Sequence changes in a nanobody directed at barrier-to-autointegration factor

The target was barrier-to-autointegration factor, a small DNA-binding protein, here from ray-finned fish (Actinopterygii). The modelled site combined helical surfaces from the middle and end of its chain with a loop near its N terminus.

Target sequence: MSTTSRKYATFVSEPMLNKSVRAVPGVGDVLGRRLETRQHSQATNLLGVYLQTGRNQNKFCHWMNENCGANRQQASRSFKAMSEWSDQNL

Starting nanobody (VHH, 123 residues): QVQLQESGGGLVQAGSSLRLACAATGSISSDAFMGWYRQAPGKQRGMVAIILNNGIIAYADSVKGRFTISRDNAKNTVYLQMNSLKPEDTATYYCHAIFYGKVGGKKRNYPYWGQGTQVTVSS

Here is the predicted structure of the unmutated complex.
């Protein structure tokens, strides 16, 4: 099992409160640092983005690209993790 | 253990306003996500508005610009101001809260739901 698969499984199965934005699948050190400088240091900041973009993958991925430079693959992984967490918890 | 009590529902004419309140009692934390969901007959329950623990707010597209969610942390109460009500807003409105806690050393989110308050908007 890769580290990336473990990160995803951990994220969707655990509480989101107080988790770093770097705990979000698709967000590593580079994207995390950029998000932190933009006042998005917690996973709940990206949950907010996910909800405010209407749970729409294209809008969420566009936001991620514009605000931290995420490519489509990275942003889509974050989107899927947020969607799955939200379906189980919201 | 947390209890949620909604109030403020009723029967009003289209174009009217209502204010819903949801008071949380029990083992209460300011780190909660709190919000409002609604369910009309024959439809699935859907999110109307939510406030995350860091104060970020999201609305369903159908209510954006008409409804305003707010939170009074001193009273552990969340409000939904509903303006310019339409017949399509007719539904049972449920308060929803997610609190953080531990059970057996394991961290968990705990979802809570109120019993619901009816809002009926006549044309």

All structures and effects on binding came from computational prediction and should be read as plausible estimates, since none was measured. Residues are numbered sequentially along each chain, without an antibody numbering scheme. Every change was made in the binder, and each variant was built from and compared with the running best, initially the starting nanobody.

1. I98L, in CDR3, gave higher predicted affinity and became the running best. The isoleucine had rested against target L90, whereas the leucine lay against target W85. The two side chains are equal in size and similarly hydrophobic, so the gain probably came from shape: moving the branch one carbon away from the backbone may have eased the fit beside the indole ring.

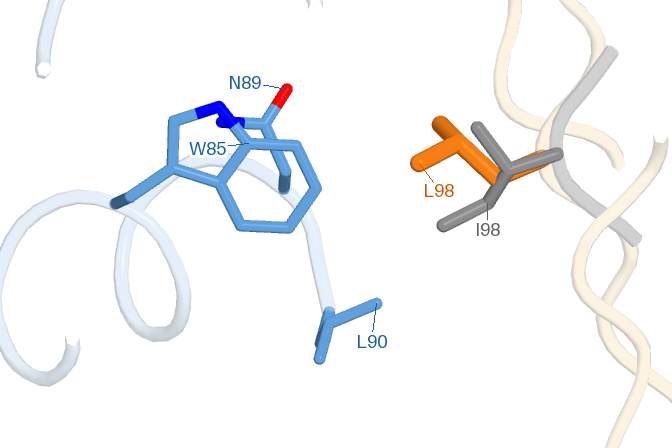
I98L is shown with the old side chain in gray, the new one in orange, and target W85, N89 and L90 in blue. Throughout, dashed lines are the polar contacts of just the one model drawn; the description keeps to bonds found in a majority of the models.

2. D31E, in CDR1, left predicted affinity about the same and was not kept. Aspartate and glutamate both touched target L17. The extra methylene preserved the negative charge and found no new partner, and a leucine side chain offers a carboxylate nothing to pair with at either length.

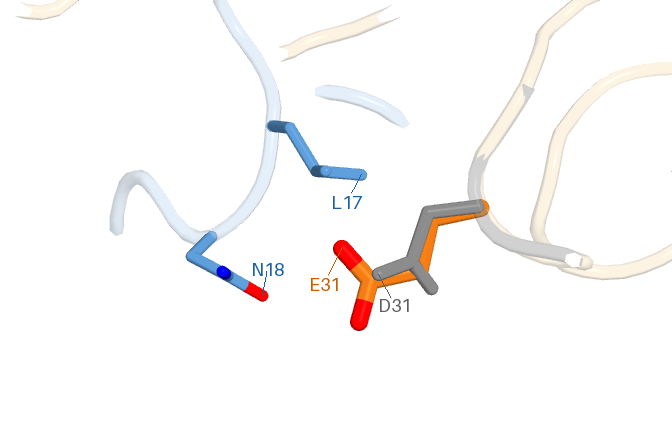
D31E is shown beside target L17 and N18.

3. With L98S, in CDR3, the modelled interface deteriorated sharply, and leucine was retained. Serine gave up the contact with target W85 and made no consistent replacement. The binder also shifted, separating its F33 from target T44, its Y37 from target L90 and its Y100 from target L17. A small hydroxyl-bearing side chain was presumably ill suited to these hydrophobic surroundings, and the disturbance extended well beyond the changed residue.

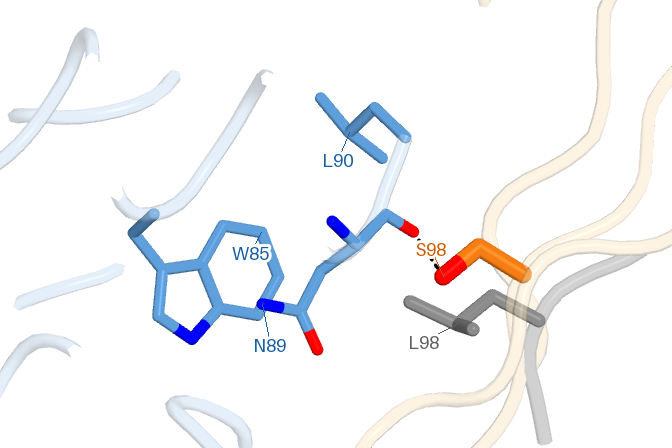
L98S is shown near target W85, N89 and L90.

4. A58N, in CDR2, produced a much poorer predicted binder and was discarded. Asparagine still lay against target L51 and Q52, as alanine had, but binder I50 lost its contact with target L90. These differences hardly explained so large a decline. One possibility is that the amide was partly buried against the target helix without hydrogen bonds to repay the loss of water.

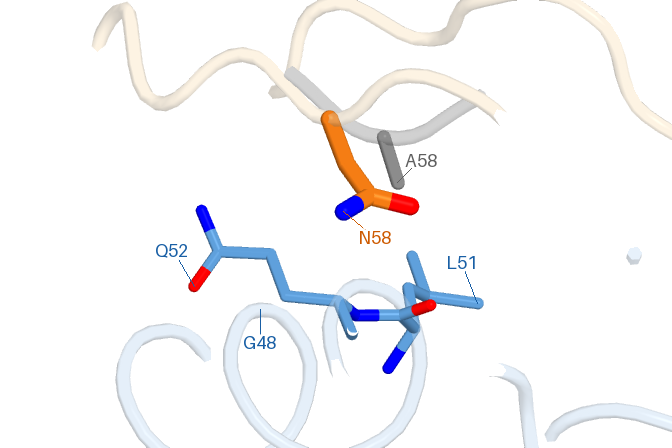
A58N is shown with target G48, L51 and Q52.

5. N109H, in CDR3, was computed to be roughly neutral, so the running best stood. Asparagine had touched target P15 and formed a hydrogen bond to target N89. Histidine kept the proline contact but exchanged the hydrogen bond for contact with target W85, while binder L98 reached target N89. The added packing may have just offset the lost polar interaction.

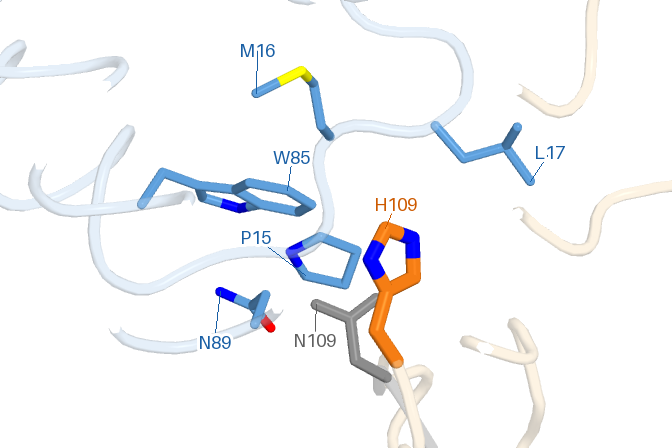
N109H is shown among target P15, M16, L17, W85 and N89.

6. I50V/N54T/L98P/K107L, spanning CDR2 and CDR3, lowered predicted affinity greatly and was dropped. Beforehand, binder I50 had contacted target L90, N54 had hydrogen-bonded to target T44, L98 had met target W85, and K107 had lain against target P15. The variant could not be placed reliably on the target, leaving its contacts unknown. Proline at 98 was a plausible cause, because it restricts the backbone and removes an amide hydrogen, but no change was tested separately.

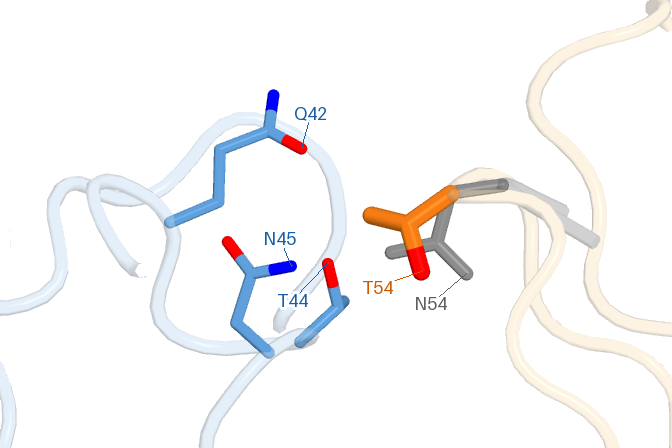
N54T is shown near target Q42, T44 and N45.

7. I57N, in CDR2, made no appreciable difference to the modelled interface and was not carried forward. Both residues formed a hydrogen bond to target Q52 through the backbone. Such a bond needs no particular side chain, which probably explains why a polar residue could replace a hydrophobic one here at so little cost.

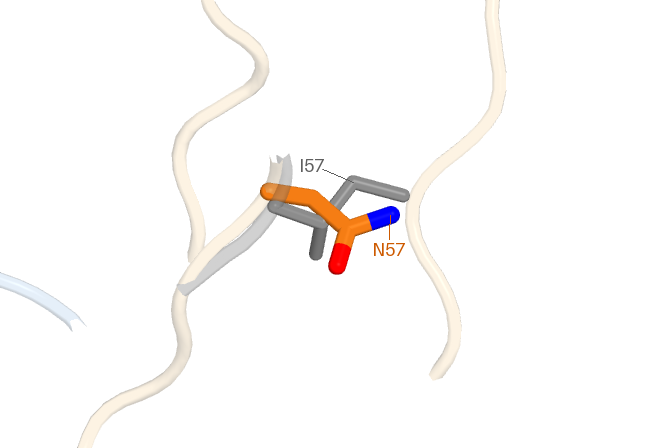
I57N is shown with no target residue near enough to be drawn.

8. After L98A, in CDR3, predicted affinity was essentially unchanged, and leucine stayed. Alanine touched target L90 instead of W85. Binder F33 gained contact with target L90, binder N109 reached target W85, and binder R108 formed a hydrogen bond to the backbone of target Q88. Meanwhile, binder D31 lost target L17, and binder Y37 and I50 lost target L90. The interface apparently could rearrange around a small nonpolar residue, suggesting that serine had suffered more from its polarity than from its size.

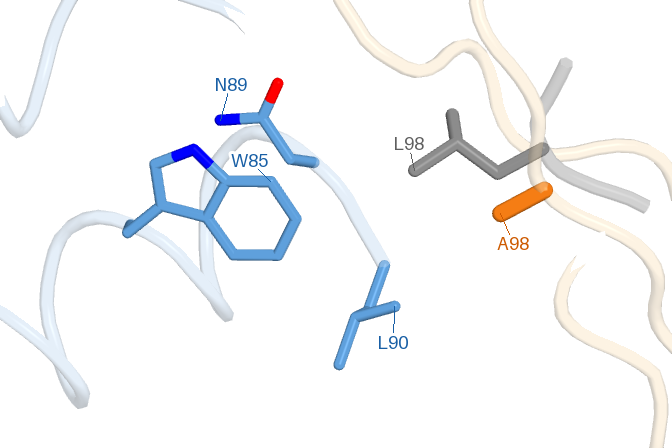
L98A is shown beside target W85, N89 and L90.

9. F33W, in CDR1, was computed to be strongly unfavorable and was rejected. Tryptophan retained the phenylalanine's contacts with target T44, L47 and W85 and added target L90. However, binder D31, I50 and L52 lost their respective contacts with target L17, L90 and L47. The larger ring may have acted as a wedge, touching more of the target itself while holding its neighbors away.

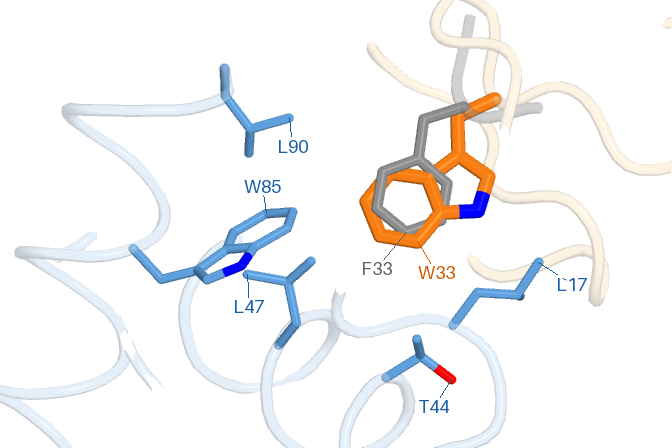
F33W is shown among target L17, T44, L47, W85 and L90.

10. With N54F/A58V/Y100F/N109Q, the modelled interface improved, and all four changes entered the running best. In CDR2, F54 gave up the hydrogen bond to target T44 and only grazed target Q42, but binder N53 now contacted and hydrogen-bonded to that threonine. V58 added target G48 to the existing contacts with target L51 and Q52, plausibly filling the space that glycine leaves on a helix surface.

In CDR3, F100 lay against target P15 and L17 as tyrosine had, so these contacts did not require the hydroxyl. The longer Q109 kept the contact with target P15 and the hydrogen bond to target N89, added packing against target W85 and N89, and hydrogen-bonded to the backbone of target E14. Elsewhere, binder H96 gained a hydrogen bond to the backbone of target N89, while binder F33 lost target L47 and binder I57 lost its backbone bond to target Q52. The gain could not be assigned to any single change.

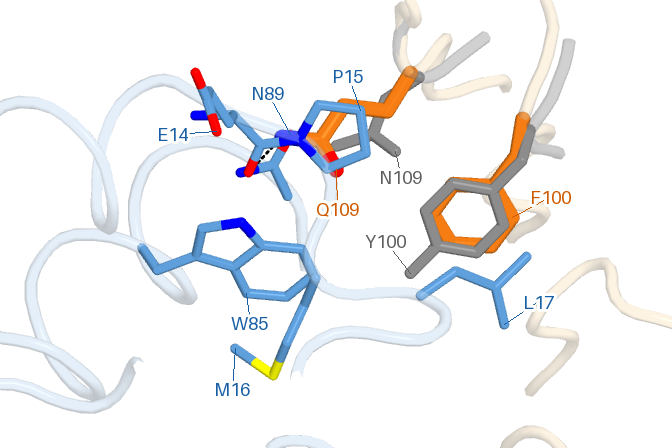
N109Q and Y100F are shown with target E14, P15, M16, L17, W85 and N89.

11. D31E, repeated on the new running best, gave neither a better nor a poorer predicted binder and was set aside. Either acidic residue again touched target L17. The remodelled CDR2 and CDR3 had apparently created no use for a longer side chain at this CDR1 position.

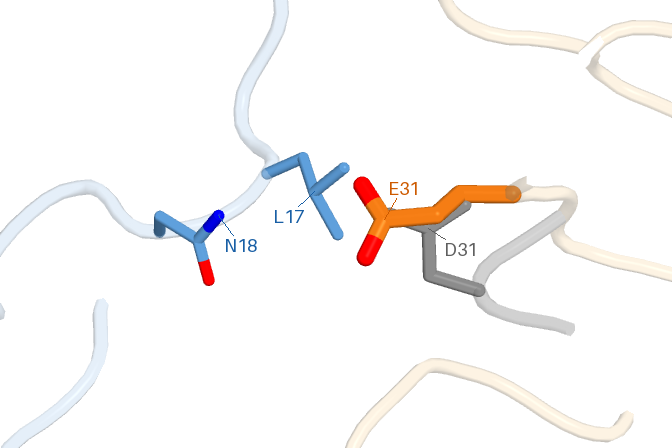
D31E is shown next to target L17 and N18.

12. Predicted affinity was far lower for F54G/F100Y/R108E/Q109P, which was not kept. G54 in CDR2 and E108 in CDR3 lost the marginal contacts that their predecessors had made with target Q42 and P15, respectively. Y100 still met target P15 and L17. The largest local loss was at 109, where proline merely brushed target N89, without the glutamine's hydrogen bonds or its contacts with target P15 and W85. That loss probably contributed, although the charge reversal at 108 and the added flexibility at 54 could also have mattered.

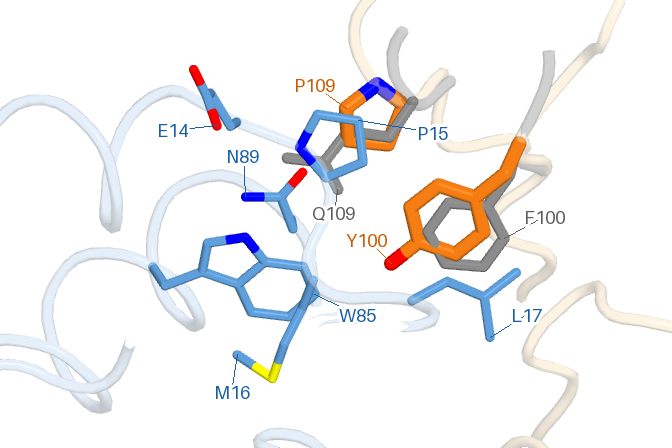
F100Y and Q109P are shown with target E14, P15, M16, L17, W85 and N89.

13. D31L/F33W/N53Y/F100Y, involving all three CDRs, yielded a far poorer predicted binder, and the running best was unchanged. Binder D31, N53 and F100 had all bordered target L17, with N53 also hydrogen-bonded to target T44 and F33 set against target T44 and W85. No dependable binding orientation emerged for the variant. F33W had already been unfavorable alone, and a bulky tyrosine at 53 may have crowded the same region further, but their separate effects here were unresolved.

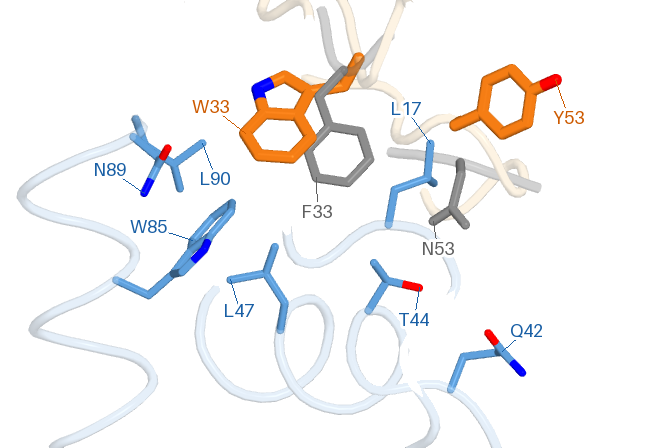
N53Y and F33W are shown among target L17, Q42, T44, L47, W85, N89 and L90.

14. I56S/V58S/F100H was computed to be highly unfavorable and was discarded. In CDR2, I56 had contacted target N45 and V58 had covered target G48, L51 and Q52, while F100 in CDR3 had rested on target P15 and L17. The variant's position on the target was too uncertain for new contacts to be read. Each change made a hydrophobic side chain more polar, so the set may have weakened packing against the target's helix and loop at once.

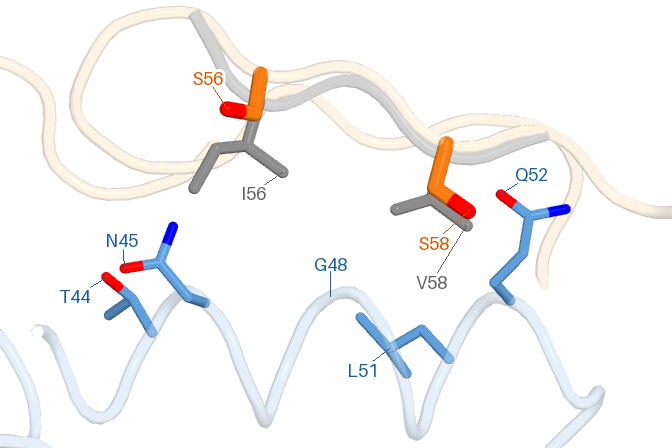
V58S and I56S are shown near target T44, N45, G48, L51 and Q52, with the variant superimposed on the earlier design's pose.

15. S30T/D31E/K107L made a better predicted binder and became the running best. In CDR1, neither serine nor threonine at 30 engaged the target consistently, and E31 touched target L17 as aspartate had. In CDR3, L107 kept the lysine's contact with target P15 and extended to target L17. Replacing a charged side chain with a hydrophobic one beside this nonpolar pair was the likeliest explanation, given that D31E alone had been neutral. K107L was not isolated, however, and an indirect effect of S30T remained possible.

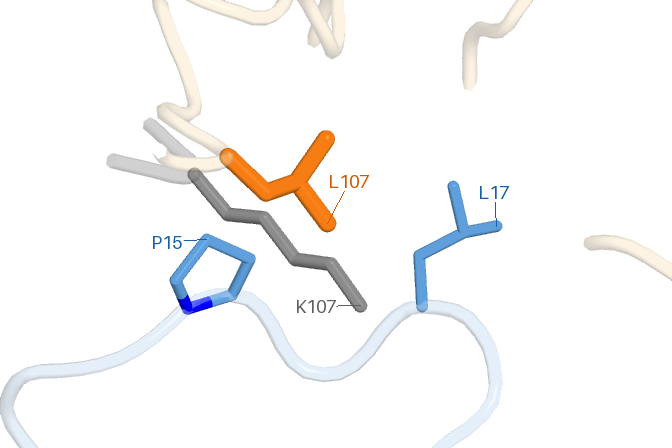
K107L is shown beside target P15 and L17.

16. F54E/I56L/F100L/Q109S caused the modelled interface to deteriorate severely and was rejected. In CDR2, E54 lost the phenylalanine's contact with target Q42, and L56 retained target T44 but not N45. In CDR3, L100 retained target P15 but not L17. S109 still touched target P15 and hydrogen-bonded to target N89, yet lacked the glutamine's packing against target W85 and N89. Binder N53 also lost its packing against target T44, and binder L107 parted from target L17. Thinner packing at several places probably accounted for the decline, which the surviving hydrogen bond did not prevent.

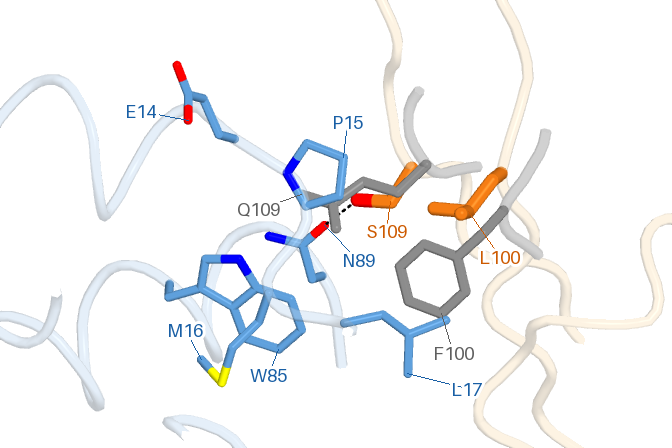
Q109S and F100L are shown with target E14, P15, M16, L17, W85 and N89.

The best design overall was variant 15, which carried S30T/D31E/N54F/A58V/I98L/Y100F/K107L/N109Q. Its predicted affinity was far higher than that of the starting nanobody, and its interface was modelled with confidence.

Final sequence: QVQLQESGGGLVQAGSSLRLACAATGSISTEAFMGWYRQAPGKQRGMVAIILNFGIIVYADSVKGRFTISRDNAKNTVYLQMNSLKPEDTATYYCHALFFGKVGGKLRQYPYWGQGTQVTVSS

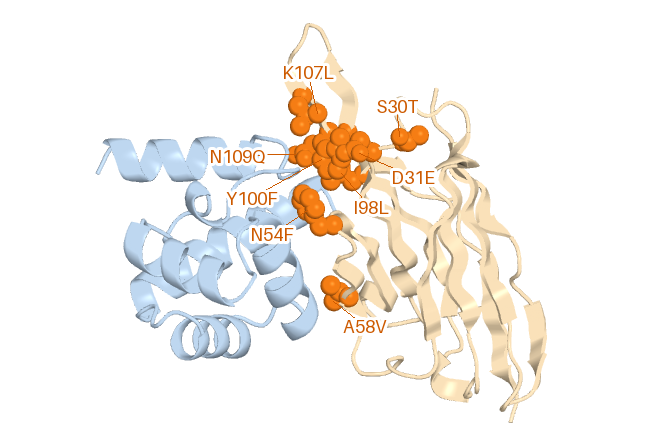
The whole final complex is shown with the target in pale blue, the binder in pale orange, and side chains that differ from the start as orange spheres.

Taken together, the predictions favored closely fitted hydrophobic contacts supported by a few hydrogen bonds. On the target loop, P15 and L17 were covered by binder F100 and L107, suggesting a preference for an aromatic ring with an aliphatic neighbor. Target W85 was met by binder F33, L98 and Q109. Single changes gave the firmest evidence here: position 33 favored phenylalanine over tryptophan, and position 98 favored leucine, with alanine tolerated. At 109, glutamine combined packing with a hydrogen bond to target N89, although it was introduced only alongside other changes.

Along the target helix from T44 to Q52, the favored design placed a hydrogen-bonding asparagine at binder position 53, hydrophobic residues at 52 and 56, and a compact nonpolar valine at 58. Binder F54 lay against target Q42, framework M47 met target L51, and binder H96 and W113 engaged the target's C terminus. Positions 31 and 57 tolerated the single changes tried. The predictions argued most directly against extra bulk at 33, asparagine at 58 and serine at 98. From combined changes, and so less certainly, they also argued against proline at 98 or 109 and against smaller or more polar replacements for the hydrophobic residues at 56 and 100.